Engineer: The target is the uncharacterized protein aq_532 from Aquifex aeolicus: SDYLLRAESLFSQLKDANAKEETPYLYGKVKGYYEAIKLYAVEYKEDRIKTLFTLMSKNTKKAVRGAYTEREPLTELITFEPRVYFEEYCDGIMDECFYEKHYEKEKFIELVDYFSLKRRVEFLRNHEGKYCAPFDFGMAEALFNAVSLELMQEKPDEKVLIALREKLEPILVMAEEKLRYAMKKELPCYRNRLSEHIGYWKP

The starting antibody Fv, numbered sequentially along each chain, is: VH: QVTLKESGPTLVKPTQTLTLTCTFSGFSLSTRGMSVAWIRQPPGKALEWLAHIYWDDDKYYYPALTNRLTITKDTSKNQVVLTMTNMDPVDTATYYCAHTEWNDYFPFDYWGQGTLVTVSS VL: EIVLTQSPDFQSVTPKEKVTITCRASQSISRYIHWYQQKPDQYPKLLIKYASKSFSGVPSRFSGSGSGTDFTLTINSLEAEDAATYYCQQYYSWPYTFGQGTKVEIK

Here is the predicted structure of the unmutated complex.
């Protein structure tokens, strides 16, 4: 599709700026959006692709600027906030009523284990994931945003959610392992005392 | 649904080895990210972290006690065991095991009720 | 090892009044701090994680704030059941350490 050709053009801009080395978090994020776009192209869901391409393009511009200025900020985290409702259950024997909490789109939330994904991504974001696992964290964040955006759809697509989850999990695990190691060994990437020396984790 | 319970002797003589078992349910130490810690509290005093064991068998000990502590797990029994050698009256404390999760900020979110271990002759 | 110093050691407070407990770290720990409540003869209970995130089921009158070296636990309107000892705990660097505790009593 036209969006795939335009996405390849964005990668050319990233290569010219040496973004993989200079802005690895944003490079990973752009890559994650591209992988989501490819998945949606296979499923013929062009409406979803436009939103993802806009995000990809926006992050590409920031990566190029960041490579020039030697800085890369955290960018968007998109979270799905389901509406909550309560189902009343009454025990006729004891004449007591209890309330059971439910979420909109509960089936889809459970399908991808969304609250767990959200917690894991937020943990990385709050604990120097950008510095200790920049590429993996950036890519995981973009794929997580794609999951959130799909859950926001009126009728989420189960096949897409499963595919996004399958692509996201190994990347998220790798980011978590890199961060855990960095925290254990107190690597330079892990703290503000070394923030002016960009110390990305290396195996 | 997560529950933990400490078991072991409540009275130990100086120089003896203490063995405490934490039996838990509602989670498994085969699950990535799960871990169990031991924390103690001498009567009327502050909490003191002792040891940690993760799902992948990675282990951490309070540095001053490293030569006295051993933490192990038996994933099939949902148990974690703490062994502390050369007990002394200053080690008299309530010993707790607690659950924590890697990707949830490592808080001690669920605790056992604790077991008081008294070290005296 | 990172030392956490709580202040004050003890407070006696009139019901419905505001309680402020501080925790000072011996070095910057970013926001890597948790708060626990321990009532007499009970195990500790998690209140606040990551400086300001409330644990499930914790009343809204409890809040946490701070970053770097200075952290605060606040109880907006003290209730009788809040009489307890409060501990801060850092997870920034190994080994994990607790503050010495702050005992809060109802006046």
């Amino acid at each position: 599709s036209d969006y795939l050709l335009r996405a390849e053009s964005l990668f050319s801009q990233l290569k010219d700026a040496n973004a993989k080395e200079e802005t690895p978090y944003l490079y990973g994020k752009v890559k994650g959006y591209y992988e989501a776009i490819k998945l949606y192209a296979v499923e013929y869901k062009e409406d979803r692709i436009k939103t993802l391409f806009t995000l990809m393009s926006k992050n590409t511009k920031k990566a190029v600027r960041g490579a020039y200025t030697e800085r890369e900020p955290l960018t968007e985290l998109i979270t799905f906030e389901p509406r909550v409702y309560f189902e009343e259950y009454c025990d006729g024997i004891m004449d007591e009523c209890f309330y059971e909490k439910h979420y909109e789109k509960e089936k889809f939330i459970e399908l991808v284990d969304y609250f767990s994904l959200k917690r894991r991504v937020e943990f990385l974001r709050n604990h120097e994931g950008k510095y200790c696992a920049p590429f993996d964290f950036g890519m995981a964040e973009a794929l997580f945003n794609a999951v959130s955006l799909e859950l926001m759809q009126e009728k989420p697509d189960e096949k897409v959610l499963i595919a996004l989850r399958e692509k996201l999990e190994p990347i998220l695990v790798m980011a978590e392992e890199k961060l855990r190691y960095a925290m254990k060994k107190e690597l330079p990437c892990y703290r503000n005392r070394l923030s002016e020396h960009i110390g990305y984790w290396k195996p | 649904q997560v529950t933990l319970k400490e078991s072991g002797p409540t009275l130990v003589k100086p120089t003896q080895t203490l063995t405490l078992t934490c039996t838990f349910s509602g989670f498994s130490l085969s699950t990535r990210g799960m871990s169990v810690a031991w924390i103690r509290q001498p009567p009327g005093k502050a909490l003191e972290w002792l040891a940690h064991i993760y799902w992948d068998d990675d282990k951490y000990y309070y540095p001053a006690l490293t030569n006295r502590l051993t933490i192990t797990k038996d994933t099939s029994k949902n148990q974690v065991v703490l062994t502390m050698t050369n007990m002394d009256p200053v080690d008299t404390a309530t010993y707790y095991c607690a659950h924590t999760e890697w990707n949830d900020y490592f808080p001690f979110d669920y605790w056992g009720q604790g077991t008081l271990v008294t070290v005296s002759s | 090892e990172i030392v956490l110093t709580q202040s004050p050691d003890f407070q006696s407070v009139t019901p419905k009044e505001k309680v402020t407990i501080t925790c000072r770290a011996s070095q910057s720990i970013s926001r890597y701090i948790h708060w626990y409540q321990q009532k007499p003869d009970q195990y500790p209970k998690l209140l606040i994680k990551y400086a300001s995130k409330s644990f499930s089921g914790v009343p809204s009158r409890f809040s946490g704030s701070g970053s770097g070296t200075d952290f605060t636990l606040t109880i907006n309107s003290l209730e009788a059941e809040d009489a307890a000892t409060y501990y801060c705990q850092q997870y920034y660097s190994w080994p994990y350490t607790f503050g010495q505790g702050t005992k809060v009593e109802i006046k």

Analyst: All structures and binding effects here are model predictions, not experimental findings.

Engineer: We begin with light-chain Y92W in CDR-L3, with no reliable pose to show what the tyrosine touches. Would you expect it to destabilise the complex?

Analyst: Yes, the complex is likely destabilised. The variant cannot be placed confidently either, so the cause is unclear. The starting design remains the incumbent.

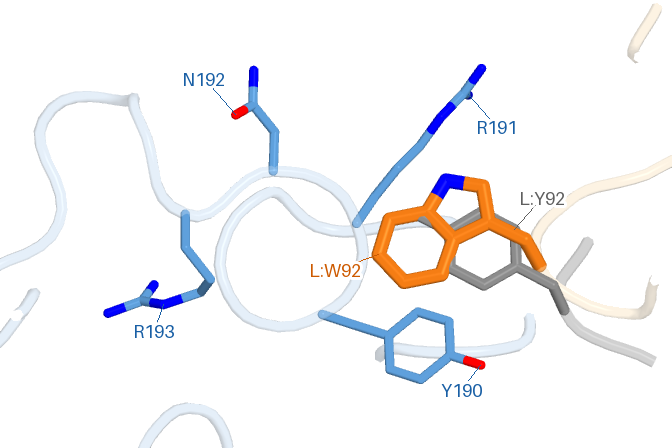
Light-chain Y92W, old side chain gray and new orange, with target Tyr190 to Arg193 in blue. These views use one predicted model apiece and draw its polar contacts as dashes; only those that persist from model to model count as bonds in the text.

Engineer: Would heavy-chain D104N and Y105L, at CDR-H3 positions with equally uncertain contacts, be a step backward?

Analyst: Yes, predicted binding worsens. A charge and an aromatic ring go, but no trustworthy pose shows which matters.

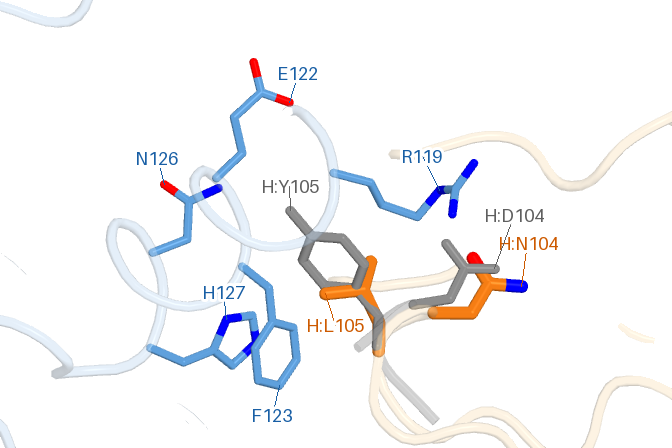
Heavy-chain D104N and Y105L with target Arg119, Phe123, Asn126 and His127.

Engineer: Do heavy-chain S35G and F106Y plus light-chain K53Q, again without known contacts, leave binding unchanged?

Analyst: No, predicted binding goes up greatly, making this the incumbent. A confident pose emerges, with heavy-chain Tyr106 against target Met183. The other two make no steady contact and might influence loop shape, but no replacement can be credited alone.

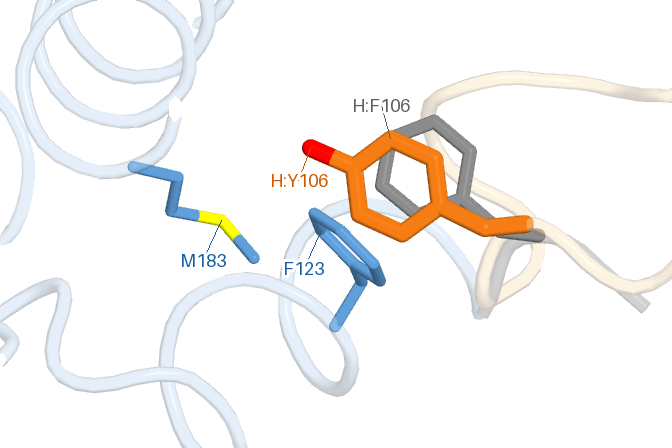
Heavy-chain F106Y with target Phe123 and Met183.

Engineer: Heavy-chain Arg32 touches target Val173 and salt-bridges Glu176 and Glu177. Heavy-chain Trp102 rests against target Phe123, Glu176, Leu179 and Arg180. Is R32N with W102I an upgrade over the incumbent?

Analyst: No, it's a large predicted downgrade, with no reliable pose. Losing the charge pairing, the broad ring or both may be responsible.

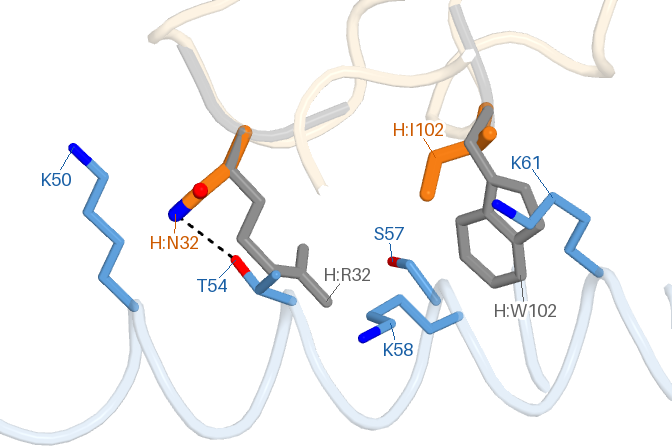
Heavy-chain R32N and W102I, old binder overlaid on the new pose, with target Lys50, Thr54 and Lys58.

Engineer: This round combines heavy-chain H99R and Y106F with light-chain S30R and R31S. Only the tyrosine has a steady contact, with target Met183. Is binding better, or not?

Analyst: Better, yes, as modelled, and all four carry forward. Heavy-chain Phe106 meets target Phe123 and Met183, a hydrophobic patch that probably needs no hydroxyl. Light-chain Arg30 salt-bridges target Glu128 and hydrogen-bonds to the Tyr190 backbone, despite Arg193 nearby. Either could help; the other two lack steady contacts.

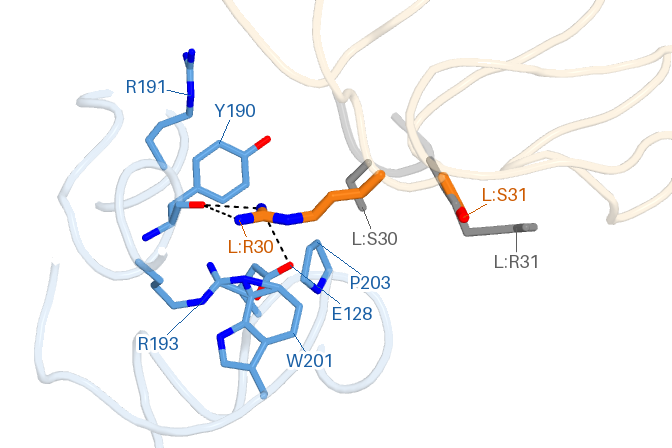
Light-chain S30R and R31S with target Glu128, Tyr190 and Arg193.

Engineer: Heavy-chain Asp58 salt-bridges target Arg180 and Lys184, and heavy-chain Lys59 bonds through its backbone to that lysine. Suppose someone swaps in D58W and K59W. Would that be an upgrade?

Analyst: No, a severe predicted downgrade, and the pose becomes uncertain. Two bulky neutral rings probably suit this positive patch poorly.

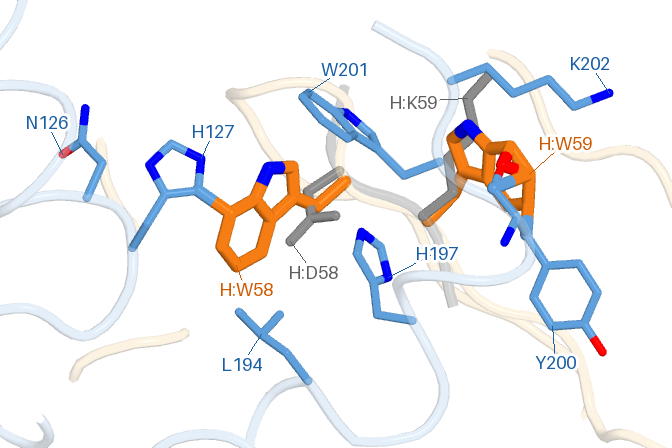
Heavy-chain D58W and K59W, old binder overlaid on the new pose, with target His197, Tyr200 and Trp201.

Engineer: Would you expect heavy-chain G33S and R99H, where neither old residue steadily touches the target, to destabilise the complex?

Analyst: No, stability likely stays the same, and the incumbent stands. Neither new residue gains a contact. Target Arg119 trades its salt bridge from heavy-chain Glu101 to heavy-chain Asp104, perhaps an even exchange.

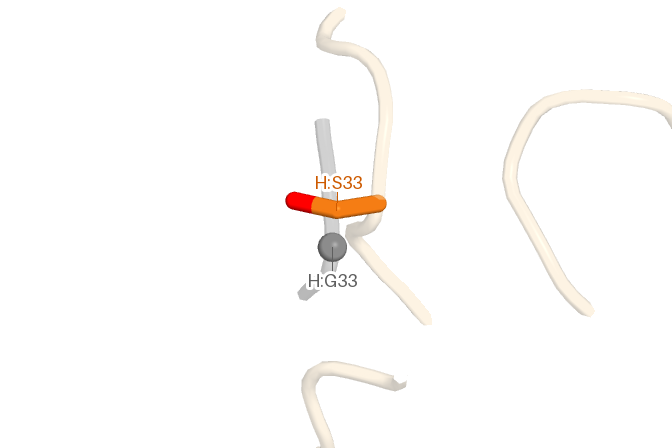
Heavy-chain G33S, with no target residue close enough to draw.

Engineer: Take heavy-chain D58W with light-chain S93A and R30W. On the target, the aspartate pairs with Arg180 and Lys184, the serine hydrogen-bonds to Glu186 and Arg191, and the arginine pairs with Glu128. Would this be a step backward?

Analyst: Yes, predicted binding worsens sharply, leaving no dependable pose. All three lose polar groups that engage the target, so the blame may be shared.

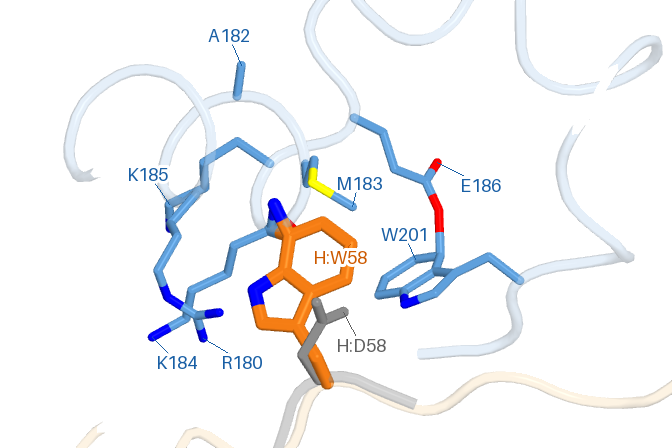
Heavy-chain D58W, old binder overlaid on the new pose, with target Arg180 and Lys184.

Engineer: Heavy-chain G33S and R99H return with E101Y, whose glutamate salt-bridges target Arg119. Does that leave binding unchanged?

Analyst: No, computed binding goes up slightly, and all three join the incumbent. Heavy-chain Tyr101 lies against target Arg119 and hydrogen-bonds to it. Since the other two are neutral together, the tyrosine probably supplies the gain.

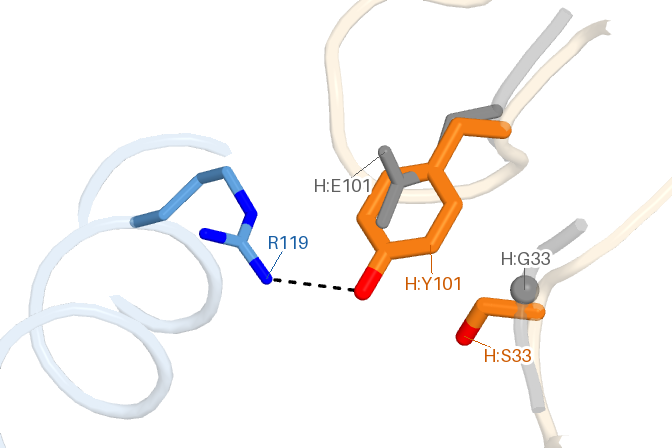
Heavy-chain E101Y and G33S with target Arg119.

Engineer: Heavy-chain Y101E removes that tyrosine, while W102L replaces the ring touching target Phe123, Glu176, Leu179 and Arg180. Is the pair an upgrade over the incumbent?

Analyst: No, it's a large predicted downgrade, without a convincing pose. Reverting the tyrosine should cost little, so I suspect leucine cannot replace tryptophan's flat surface.

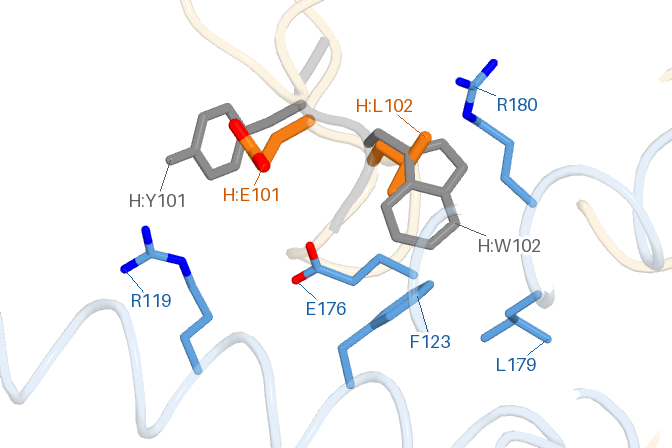
Heavy-chain Y101E and W102L with target Arg119, Phe123 and Arg180.

Engineer: At those same positions, take heavy-chain Y101E and W102F, adding S33D where serine has no steady contact. Is binding better, or not?

Analyst: Not better. It's predicted to be far worse. Heavy-chain Glu101 regains its salt bridge, while Phe102 keeps the tryptophan's partners except target Leu179. Heavy-chain Asp33 sits near target Glu176, suggesting charge repulsion, though this round doesn't isolate it.

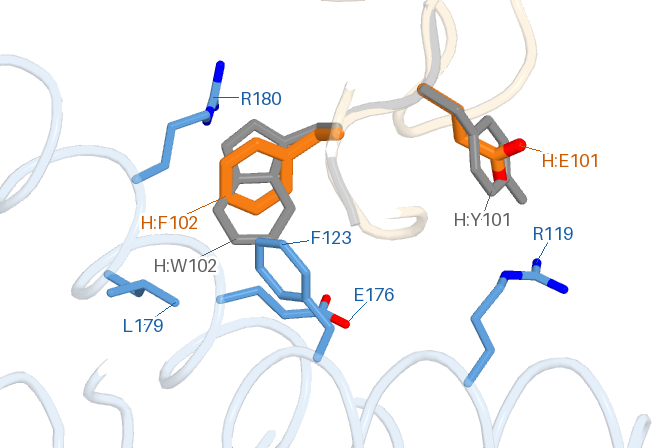
Heavy-chain Y101E and W102F with target Arg119, Glu176 and Leu179.

Engineer: Suppose someone swaps in heavy-chain D58G and light-chain Y50P, Y91N and Y92D. The aspartate holds target Arg180 and Lys184, while the tyrosines cover target Asn126, His127, Tyr190 and Arg191. Would that be an upgrade?

Analyst: No, a major computed downgrade, with no settled pose. Stripping salt bridges and aromatic packing together probably removes too much support.

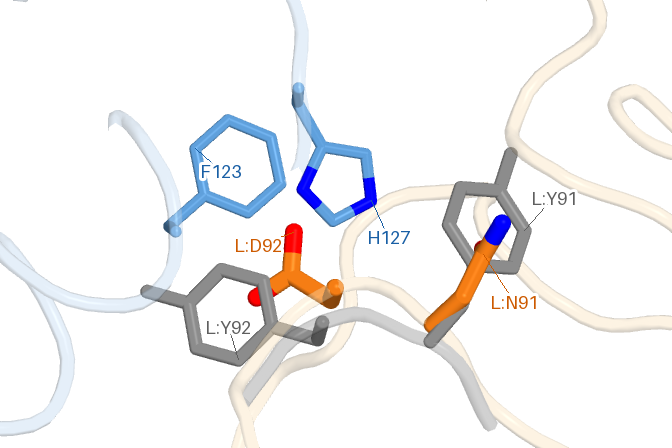
Light-chain Y91N and Y92D, old binder overlaid on the new pose, with target Phe123 and His127.

Engineer: Next are heavy-chain H52Y, framework T66K and Y101E. Only the old tyrosine has a steady partner, target Arg119. Would you expect them to destabilise the complex?

Analyst: Yes, it is likely destabilised. None of the new residues holds a contact, and target Arg119 pairs with heavy-chain Asp104. Losing the tyrosine may contribute, as may the lost backbone bond from heavy-chain Lys59 to target Lys184.

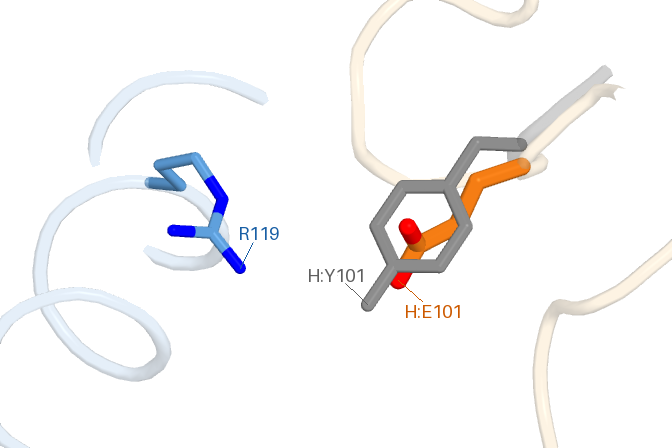
Heavy-chain Y101E with target Arg119.

Engineer: Now combine heavy-chain S33A, Y101E and W102F with light-chain W94Y and Y96W. The heavy-chain rings touch target Arg119 and the patch around Leu179. Light-chain Trp94 engages target Met183, Lys184 and Glu186, and the other two lack steady contacts. Would this be a step backward?

Analyst: No, a slight predicted step forward, and all five carry over. Heavy-chain Glu101 only grazes target Arg119, which pairs with heavy-chain Asp104. Heavy-chain Phe102 meets target Glu176 and Arg180, and light-chain Tyr94 meets target Lys184. These contacts don't explain the gain. Still, Y101E and W102F being tolerated here adds suspicion to the earlier S33D.

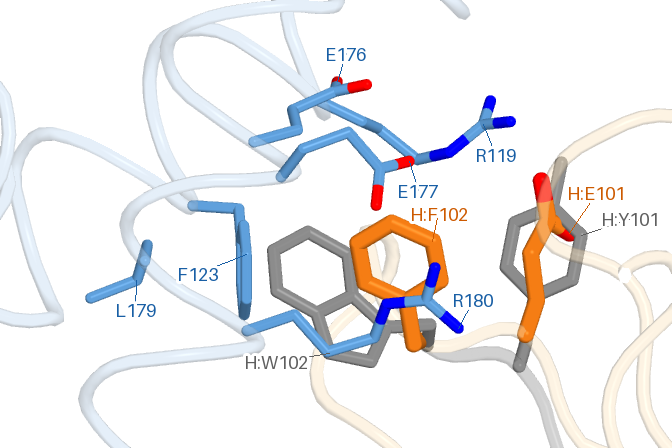
Heavy-chain Y101E and W102F with target Arg119, Glu176 and Arg180.

Engineer: Light-chain Tyr32 lies against target His127 and Tyr190 and hydrogen-bonds to Glu128. Does Y32H leave binding unchanged?

Analyst: No, predicted binding goes down. Histidine keeps the packing but loses the bond to target Glu128, probably because it lacks tyrosine's reach.

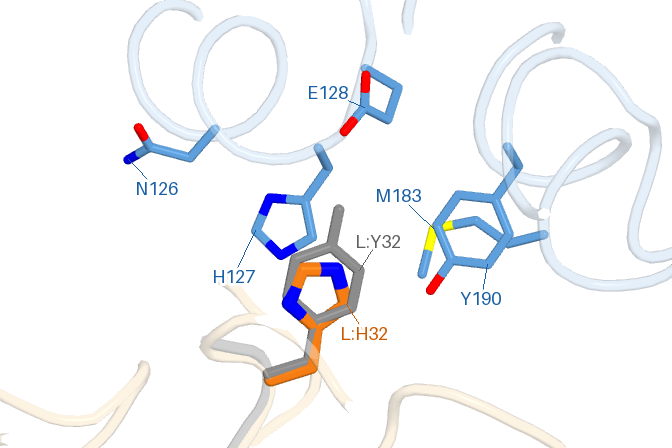
Light-chain Y32H with target His127, Glu128 and Tyr190.

Engineer: Heavy-chain Ala33 has no steady contact, and light-chain Tyr94 touches target Lys184. Is A33S with Y94R an upgrade over the incumbent?

Analyst: No, it's a large predicted downgrade, although the arginine adds backbone-mediated bonds with target Lys184 and Glu186. Earlier rounds tolerate the serine, so a positive charge replacing a ring beside that lysine is the likelier cause.

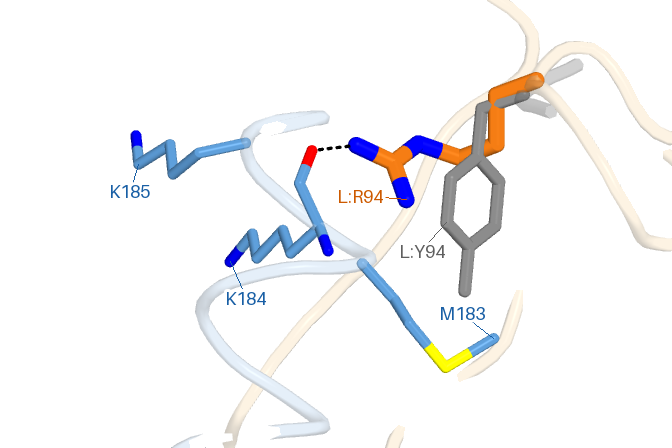
Light-chain Y94R with target Met183, Lys184 and Lys185.

Engineer: Which design comes out best?

Analyst: The round fourteen design, predicted to bind far better than the start. It carries heavy-chain G33A, S35G and W102F, and light-chain S30R, R31S, K53Q, W94Y and Y96W: VH: QVTLKESGPTLVKPTQTLTLTCTFSGFSLSTRAMGVAWIRQPPGKALEWLAHIYWDDDKYYYPALTNRLTITKDTSKNQVVLTMTNMDPVDTATYYCAHTEFNDYFPFDYWGQGTLVTVSS VL: EIVLTQSPDFQSVTPKEKVTITCRASQSIRSYIHWYQQKPDQYPKLLIKYASQSFSGVPSRFSGSGSGTDFTLTINSLEAEDAATYYCQQYYSYPWTFGQGTKVEIK

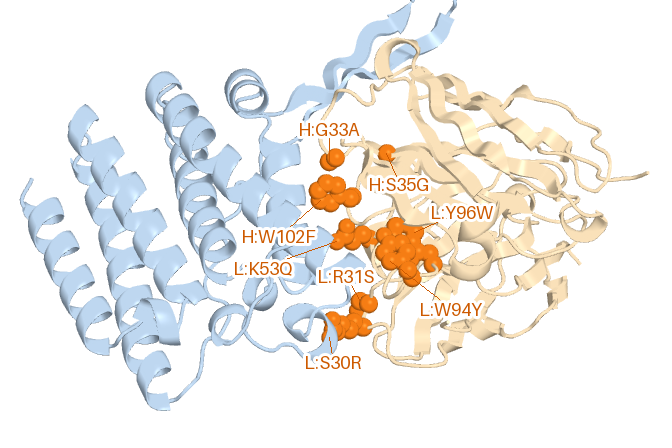
The final complex, target pale blue and binder pale orange, with side chains that differ from the start as orange spheres.

Engineer: What does this target want from a binder?

Analyst: The predictions favor matched charges around aromatic packing, though most of the evidence comes from grouped replacements. On the heavy chain, that means Arg32 facing target Glu176 and Glu177, aspartates at 56 and 58 facing the target's Arg180–Lys184 patch, and Tyr101 or Asp104 engaging target Arg119. Rings at heavy-chain 102, 105 and 106 cover the surface around target Phe123, Arg180 and Met183.

On the light chain, they favor Arg30 near target Glu128, tyrosines at 32, 50, 91 and 92 around target His127 and Tyr190, and a ring at 94 against target Lys184. They disfavor aliphatic residues at heavy-chain 102, an acid at heavy-chain 33, losing heavy-chain Asp58, histidine at light-chain 32 and arginine at light-chain 94.